The target is the glycosyl transferase family 28 C-terminal domain-containing protein from Bacillota.

Target sequence: MIFITVGSQKFQFNRLLKAVDELVANGEITDEVFAQSGVCEYVPVHYEYKPFLNRDEFKSMMDKAFIVITHGGTGAIIGAIKYGKKVIAVPRLKKYGEHVDDHQLQLISEFTKGNFISSCENLSELGKCLKELDEKEFTVYHSNTEKYLVSISKYINKELIFEKENSEDI

Starting minibinder: RLTLSPSMTVFGIPQDENTAVLFLYDDDEEEAIEYIVRDNILYDKDGNPLMRVERKDDYIEFLR

The predicted pose of the binder on its target:
């Protein structure tokens, strides 16, 4: 399954939903597709969608997906990487009224520099990006989180306090 | 005081010799909290310096 998420932001992102609908319609996508469509006014013709998913529904879609097509939201990107999914991120752009600025370009660039995801800024290339995705090897997520949290908890007591099941940070 | 669960992810991405990005992500949140490390100083997303750090091979050590 290919899982599409536009997030829950207030801005339209119809470009992404339309681009995928065209690829399903012309047979370039043959896998099952499901979209979290958010506030988007575009109604997909060739795949199933739901505006908003609760936590259990979102987890269920992530579990079923092999490929995630998402916007430049950090939660969506990191969430997909944690589940070992192949990711294409498409930036929301100010010029299309999809965001207040172009900050998602920088966010996506940070993840592509680490070889964690593919980016697709030009949606006319989305079919090509999907084909290339099958052949790519990405950096496998290995959490150094415990080292970070131990270090952070010693020195950032006001913003991050690491609490374990049997005690608070002392 | 914030409570941090073991289910949180800290995701560090080196950008260059002097710069890295850190994300603190919890599955319950839509967006991760972003920090920037530049020249051994941790900054928030608005550019405010927060504390001193040291870059290690595979993580960033907090020195304050």
């Amino acid at each position: 399954m290919i899982f599409i998420t536009v997030g829950s932001q207030k801005f339209q992102f119809n470009r992404l939903l339309k681009a995928v609908d065209e690829l399903v319609a012309n047979g370039e996508i043959t896998d099952e597709v499901f979209a979290q469509s958010g506030v988007c006014e575009y109604v997909p013709v060739h795949y199933e969608y739901k505006p908003f998913l609760n936590r259990d529904e979102f987890k269920s879609m992530m579990d079923k997906a092999f490929i995630v097509i998402t916007h430049g939201g950090t939660g969506a990107i990191i969430g997909a990487i944690k589940y070992g999914k192949k990711v294409i991120a498409v930036p929301r752009l100010k010029k299309y009224g999809e965001h207040v600025d172009d900050h998602q370009l920088q966010l996506i660039s940070e993840f592509t520099k680490g070889n964690f995801i593919s980016s697709c800024e030009n949606l006319s290339e989305l079919g090509k990006c999907l084909k290339e995705l099958d052949e790519k090897e990405f950096t496998v997520y290995h959490s150094n989180t415990e080292k970070y949290l131990v270090s952070i908890s010693k020195y950032i007591n006001k913003e991050l306090i690491f609490e374990k099941e049997n005690s608070e940070d002392i | 005081r914030l409570t941090l669960s073991p289910s949180m992810t800290v995701f560090g991405i080196p950008q260059d010799e002097n710069t890295a990005v850190l994300f603190l992500y919890d599955d319950d949140e839509e967006e991760a909290i972003e920090y920037i490390v530049r020249d051994n100083i941790l900054y928030d997303k608005d550019g405010n310096p927060l504390m001193r750090v040291e870059r290690k091979d595979d993580y960033i050590e907090f020195l304050r």

All structures and binding effects here are model predictions, so experiments might tell a different story.

The binder's M51 rests against the target's Y155. If we change M to A at position 51, does predicted binding go down?

Result: No, it goes up, and this candidate becomes the running best. A51 still meets Y155, so a methyl group seems to be enough here.

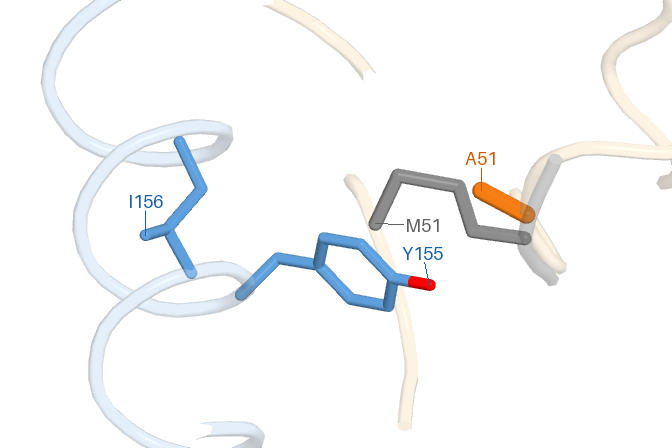
M to A at position 51 near target Y155 and I156, with the old side chain gray, the new one orange and target residues blue. The close-ups each come from a single predicted structure, whose polar contacts are dashed; some don't hold up in repeat predictions, and the text doesn't count them.

Binder D27 forms a salt bridge with target K82. Does D to E at position 27 hurt predicted binding?

Result: No, it is essentially unchanged, and D27 stays. The longer glutamate pairs with target R55 and hydrogen-bonds to Y83, apparently an even trade.

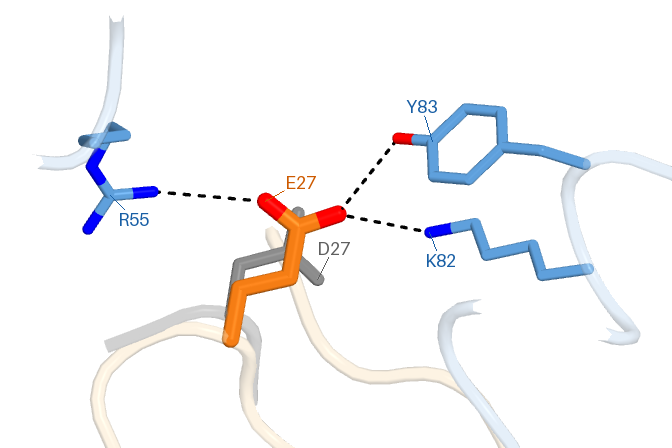
D to E at position 27, with target R55, K82 and Y83.

Binder F62 lies against target I152 and Y155, and its backbone hydrogen-bonds to S151. Tighter or looser binding after F to N at position 62?

Result: Looser, the model predicts, so F62 stays. This candidate cannot be placed reliably on the target. A small polar amide probably makes a poor cover for that hydrophobic patch.

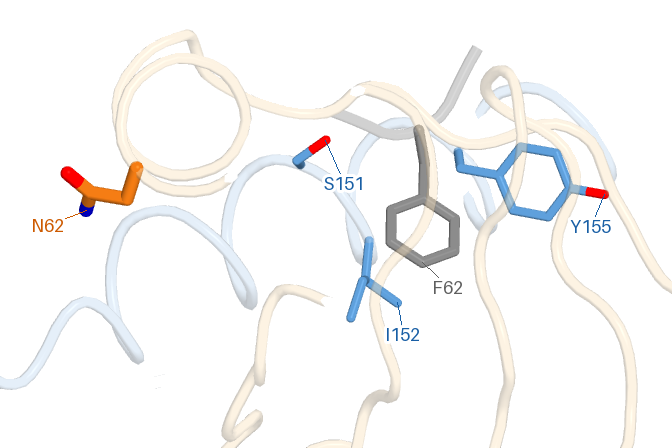
F to N at position 62, overlaid on the earlier design's pose beside target S151, I152 and Y155.

On the binder's second strand, Y25 touches target G75 and I78. Should Y to W at position 25 go into the affinity-maturation round?

Result: Yes; it boosts predicted binding and joins the running best. W25 keeps both contacts and adds target G79. Glycines leave a helix surface open, which likely suits the broader ring.

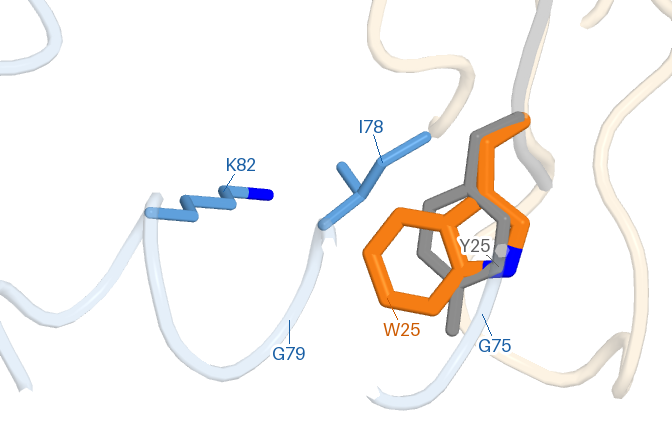
Y to W at position 25, with target G75, I78, G79 and K82.

The backbone of binder A32 hydrogen-bonds to target T74, binder K56 has no steady partner, and binder E61 grazes target S151. If we introduce A to Q at position 32, K to E at position 56 and E to S at position 61, does predicted binding go down?

Result: Yes, it drops sharply, and none is kept. No reliable pose emerges, so contacts cannot tell us which change is responsible.

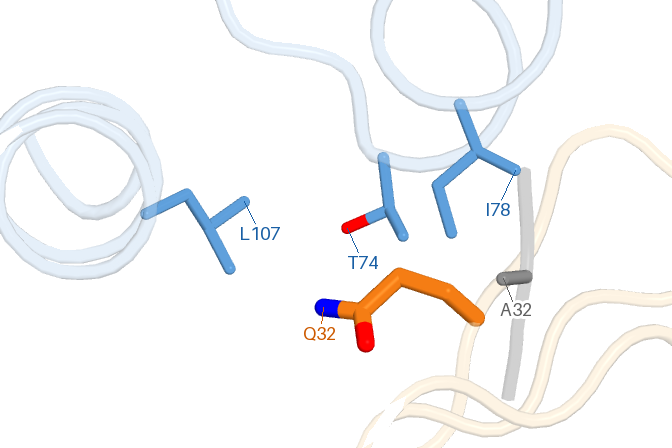
A to Q at position 32, with target T74, I78 and L107.

Binder E34, on the third strand, sits near another negative charge, target E110. Does E to R at position 34 hurt predicted binding?

Result: No, it helps, and R34 is carried forward. It forms a salt bridge with E110, so the likely gain is repulsion turned into attraction, though contacts also shift elsewhere.

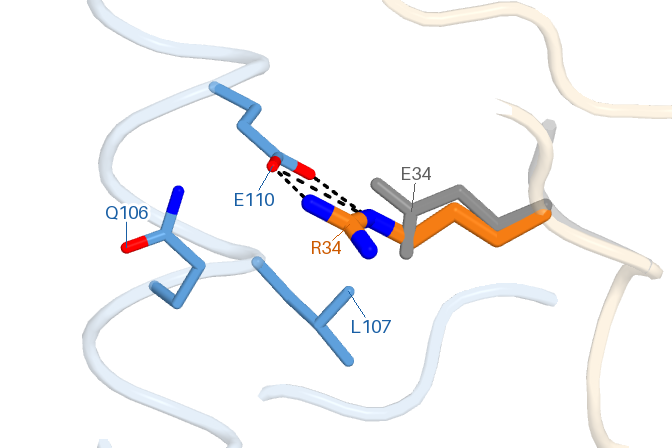
E to R at position 34, with target Q106, L107 and E110.

Binder D28 makes a salt bridge from its loop to target R55, while binder E61 and R64 brush target S151 and Y155, respectively. Tighter or looser after D to P at position 28, E to S at position 61 and R to A at position 64?

Result: Much looser in the prediction, so the running best stands. P28 only skims the target, as do S61 and A64. Losing the salt bridge and stiffening the loop could both matter, but the three effects cannot be separated.

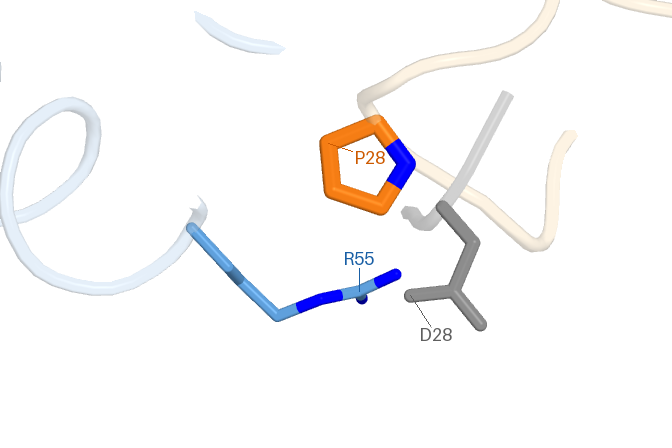
D to P at position 28, with target R55.

Binder S7 has no steady contact, G12 grazes target Y148, and binder Q15 touches target E110 and K113, hydrogen-bonding to the former's backbone. Should S to N at position 7, G to E at position 12 and Q to L at position 15 go forward?

Result: Yes; together they improve predicted binding, and all three are kept. E12 leans on Y148 and hydrogen-bonds to it, N7 remains free, and L15 loses the bond to E110. The new bond may outweigh the lost one, but no change is tested alone.

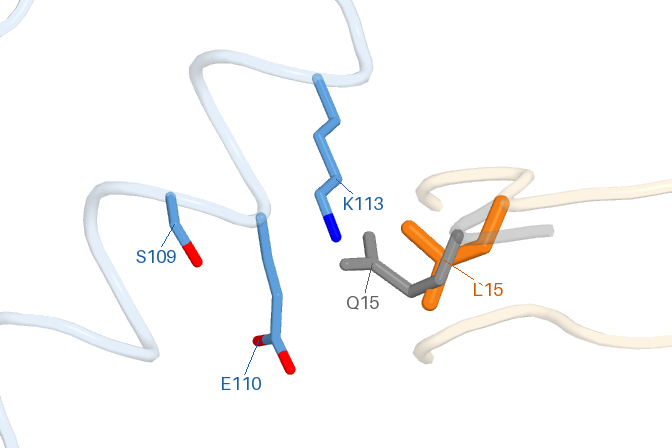
Q to L at position 15, with target S109, E110 and K113.

Binder L4 nestles against L149, I152, S153 and I156 on a target helix. If we change L to Y at position 4, does predicted binding go down?

Result: Yes, it drops, and L4 stays. Tyrosine reaches the same residues, but binder M8 loses touch with target L149. This largely aliphatic patch may prefer leucine to a bulkier, more polar ring.

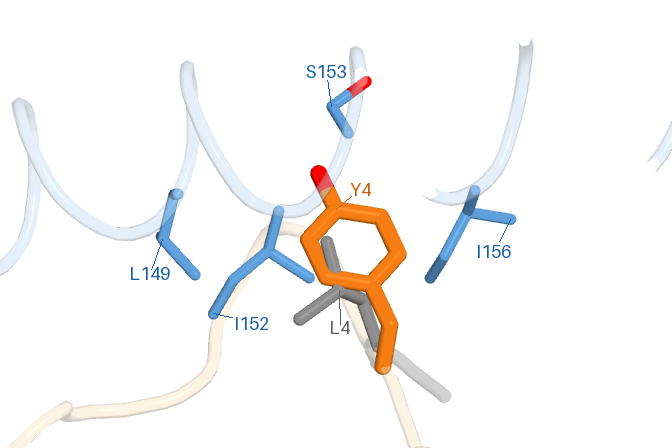
L to Y at position 4, with target L149, I152, S153 and I156.

Binder D27 now pairs with target R55, and binder I60 meets target Y148 through packing and a backbone hydrogen bond. Do D to E at position 27 and I to Y at position 60 hurt predicted binding?

Result: No, they help, and both enter the running best. E27 pairs with target K82, and Y60 preserves the Y148 contacts. Binder F62 also reaches Y148, and binder R64 reaches target F162. The earlier neutral result for E27 hints that Y60 matters more, but that was in a different background.

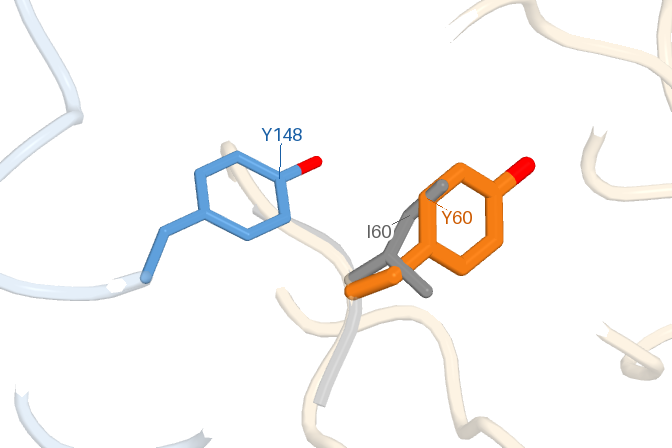
I to Y at position 60, with target Y148.

Binder L4 still covers its patch on the target helix, while binder L63 only brushes target Y155. Tighter or looser after L to Y at position 4 and L to F at position 63?

Result: Looser, by prediction, and neither is kept. Both residues retain their partners, but binder E30 and R64 lose contact with target G7 and K158, respectively. Tyrosine is the likelier cause, given its earlier result alone.

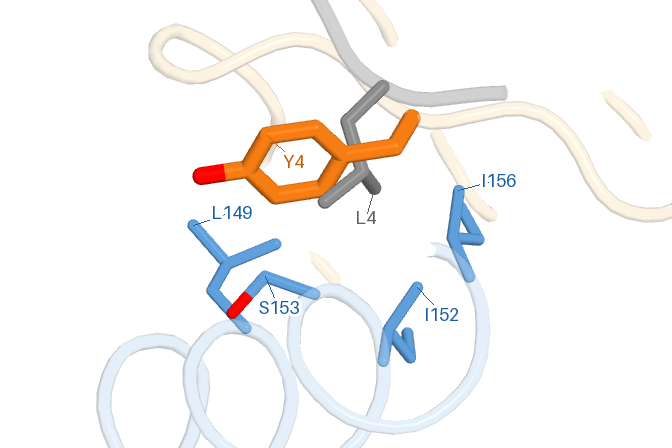
L to Y at position 4, beside target L149, I152, S153 and I156.

Binder L22 presses on target Y148 from the second strand. Should L to V at position 22 go into the affinity-maturation round?

Result: Optional; predicted binding seems unaffected, and L22 stays. The shorter valine hardly reaches Y148, while binder V10 gains contact with target T145, perhaps compensating.

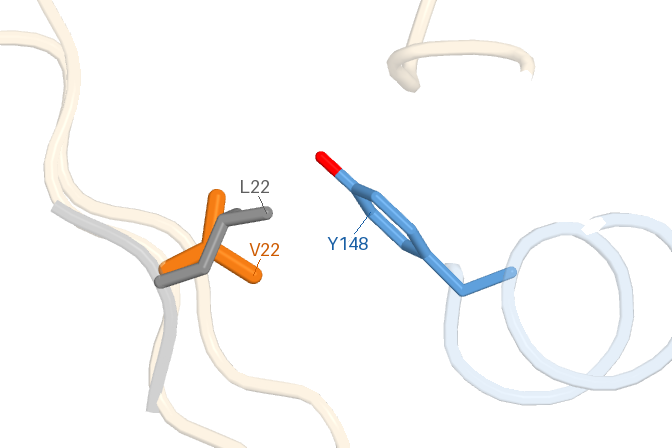
L to V at position 22, with target Y148.

Binder E30 sits against the target loop at G7 and S8. It hydrogen-bonds to the side chain and backbone of S8, and backbone to backbone with target G75. If we change E to R at position 30, does predicted binding go down?

Result: Yes, steeply, so E30 stays. R30 gives up those bonds and lies against target F58, while neighboring binder E31 loses its hold on target G73 and T74. A long, positive side chain probably cannot replace the hydrogen-bond acceptor that organizes this loop.

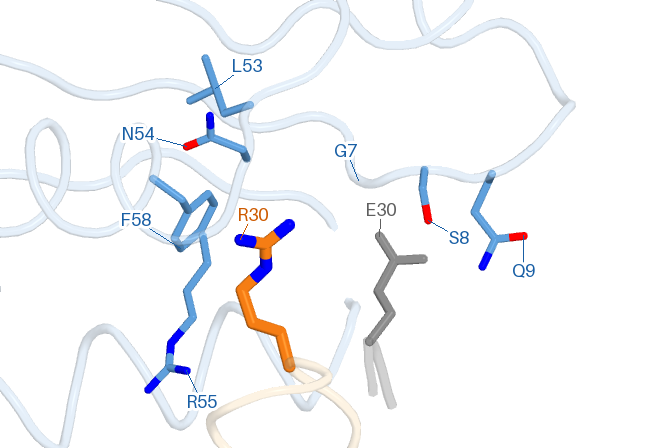
E to R at position 30, with target residues including G7, S8, R55 and F58.

Binder D28 pairs with target R55, and the backbone of binder L50 hydrogen-bonds to target Y155. Do D to N at position 28 and L to S at position 50 hurt predicted binding?

Result: No, it is about the same, and the running best stands. N28 still hydrogen-bonds to R55, and S50 keeps the backbone bond. A neutral polar partner may therefore be enough for R55.

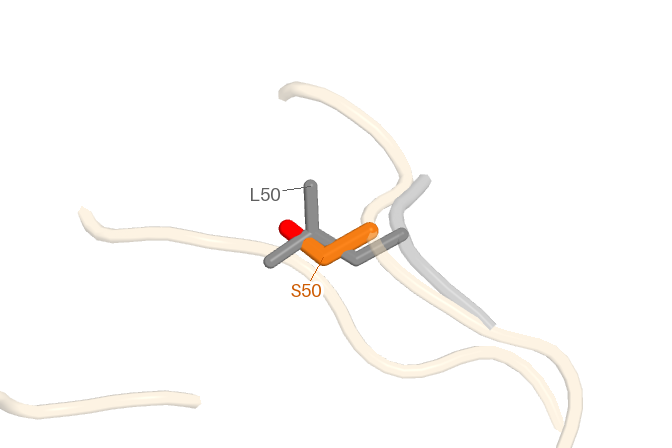
L to S at position 50, with no target residue close enough to draw.

Binder M8 rests on target L149, and binder L24 just reaches target I152. Tighter or looser after M to V at position 8 and L to F at position 24?

Result: Looser, the model says, and both are dropped. Yet V8 still meets L149, and F24 sits more fully against I152. The contacts offer no clear explanation.

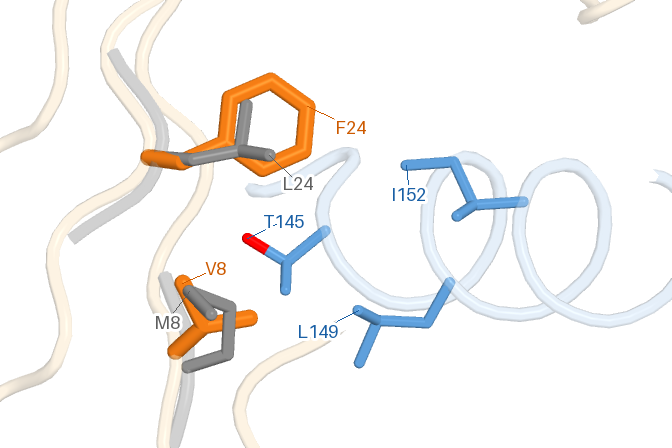
M to V at position 8 and L to F at position 24, with target T145, L149 and I152.

From the first strand, binder F11 reaches among target I78, I81, F111, F116 and Y141. Should F to V at position 11 go forward?

Result: No; it undermines predicted binding, so F11 stays. Valine loses I81 and F111, probably because it is too small to fill this hydrophobic pocket.

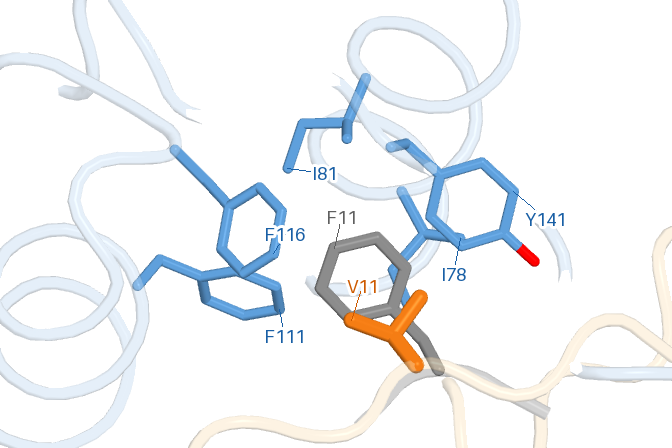
F to V at position 11, with target I78, I81, F111, F116 and Y141.

The best design overall carries N7, E12, L15, W25, E27, R34, A51 and Y60. It has a confidently modelled interface and is predicted to bind far better than the starting design.

Final minibinder: RLTLSPNMTVFEIPLDENTAVLFLWDEDEEEAIRYIVRDNILYDKDGNPLARVERKDDYYEFLR

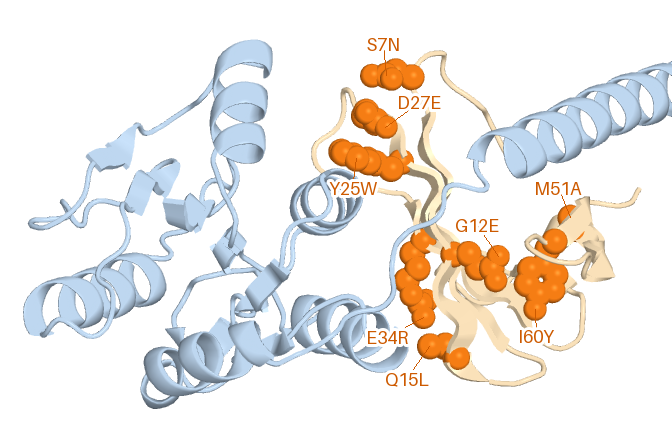
The final complex, with the target pale blue, the binder pale orange and side chains that differ from the start as orange spheres.

So what does this target want? The predictions favor large aromatic side chains around target I78: phenylalanine in the pocket at binder position 11, and tryptophan at 25 over target G75 and G79. Along the target helix from Y148 to I156, they favor a mix of sizes, with leucine at binder position 4, alanine at 51 and phenylalanine at 62. Binder E12 and Y60 also appear to suit target Y148, though each arrives alongside other changes.

Among polar contacts, the predictions favor glutamate at binder position 30, where its loop grips target S8, T74 and G75, and arginine at binder position 34, opposite target E110. There is more freedom elsewhere in the binder: position 27 accepts either acid, 22 accepts valine, and 28 appears to accept asparagine.

They disfavor replacing binder F11 with valine or F62 with asparagine, putting tyrosine at position 4, reversing the charge at 30, or leaving an acid at 34. The combinations containing Q32, P28 or F24 are also best avoided, although the responsible change in each remains unknown.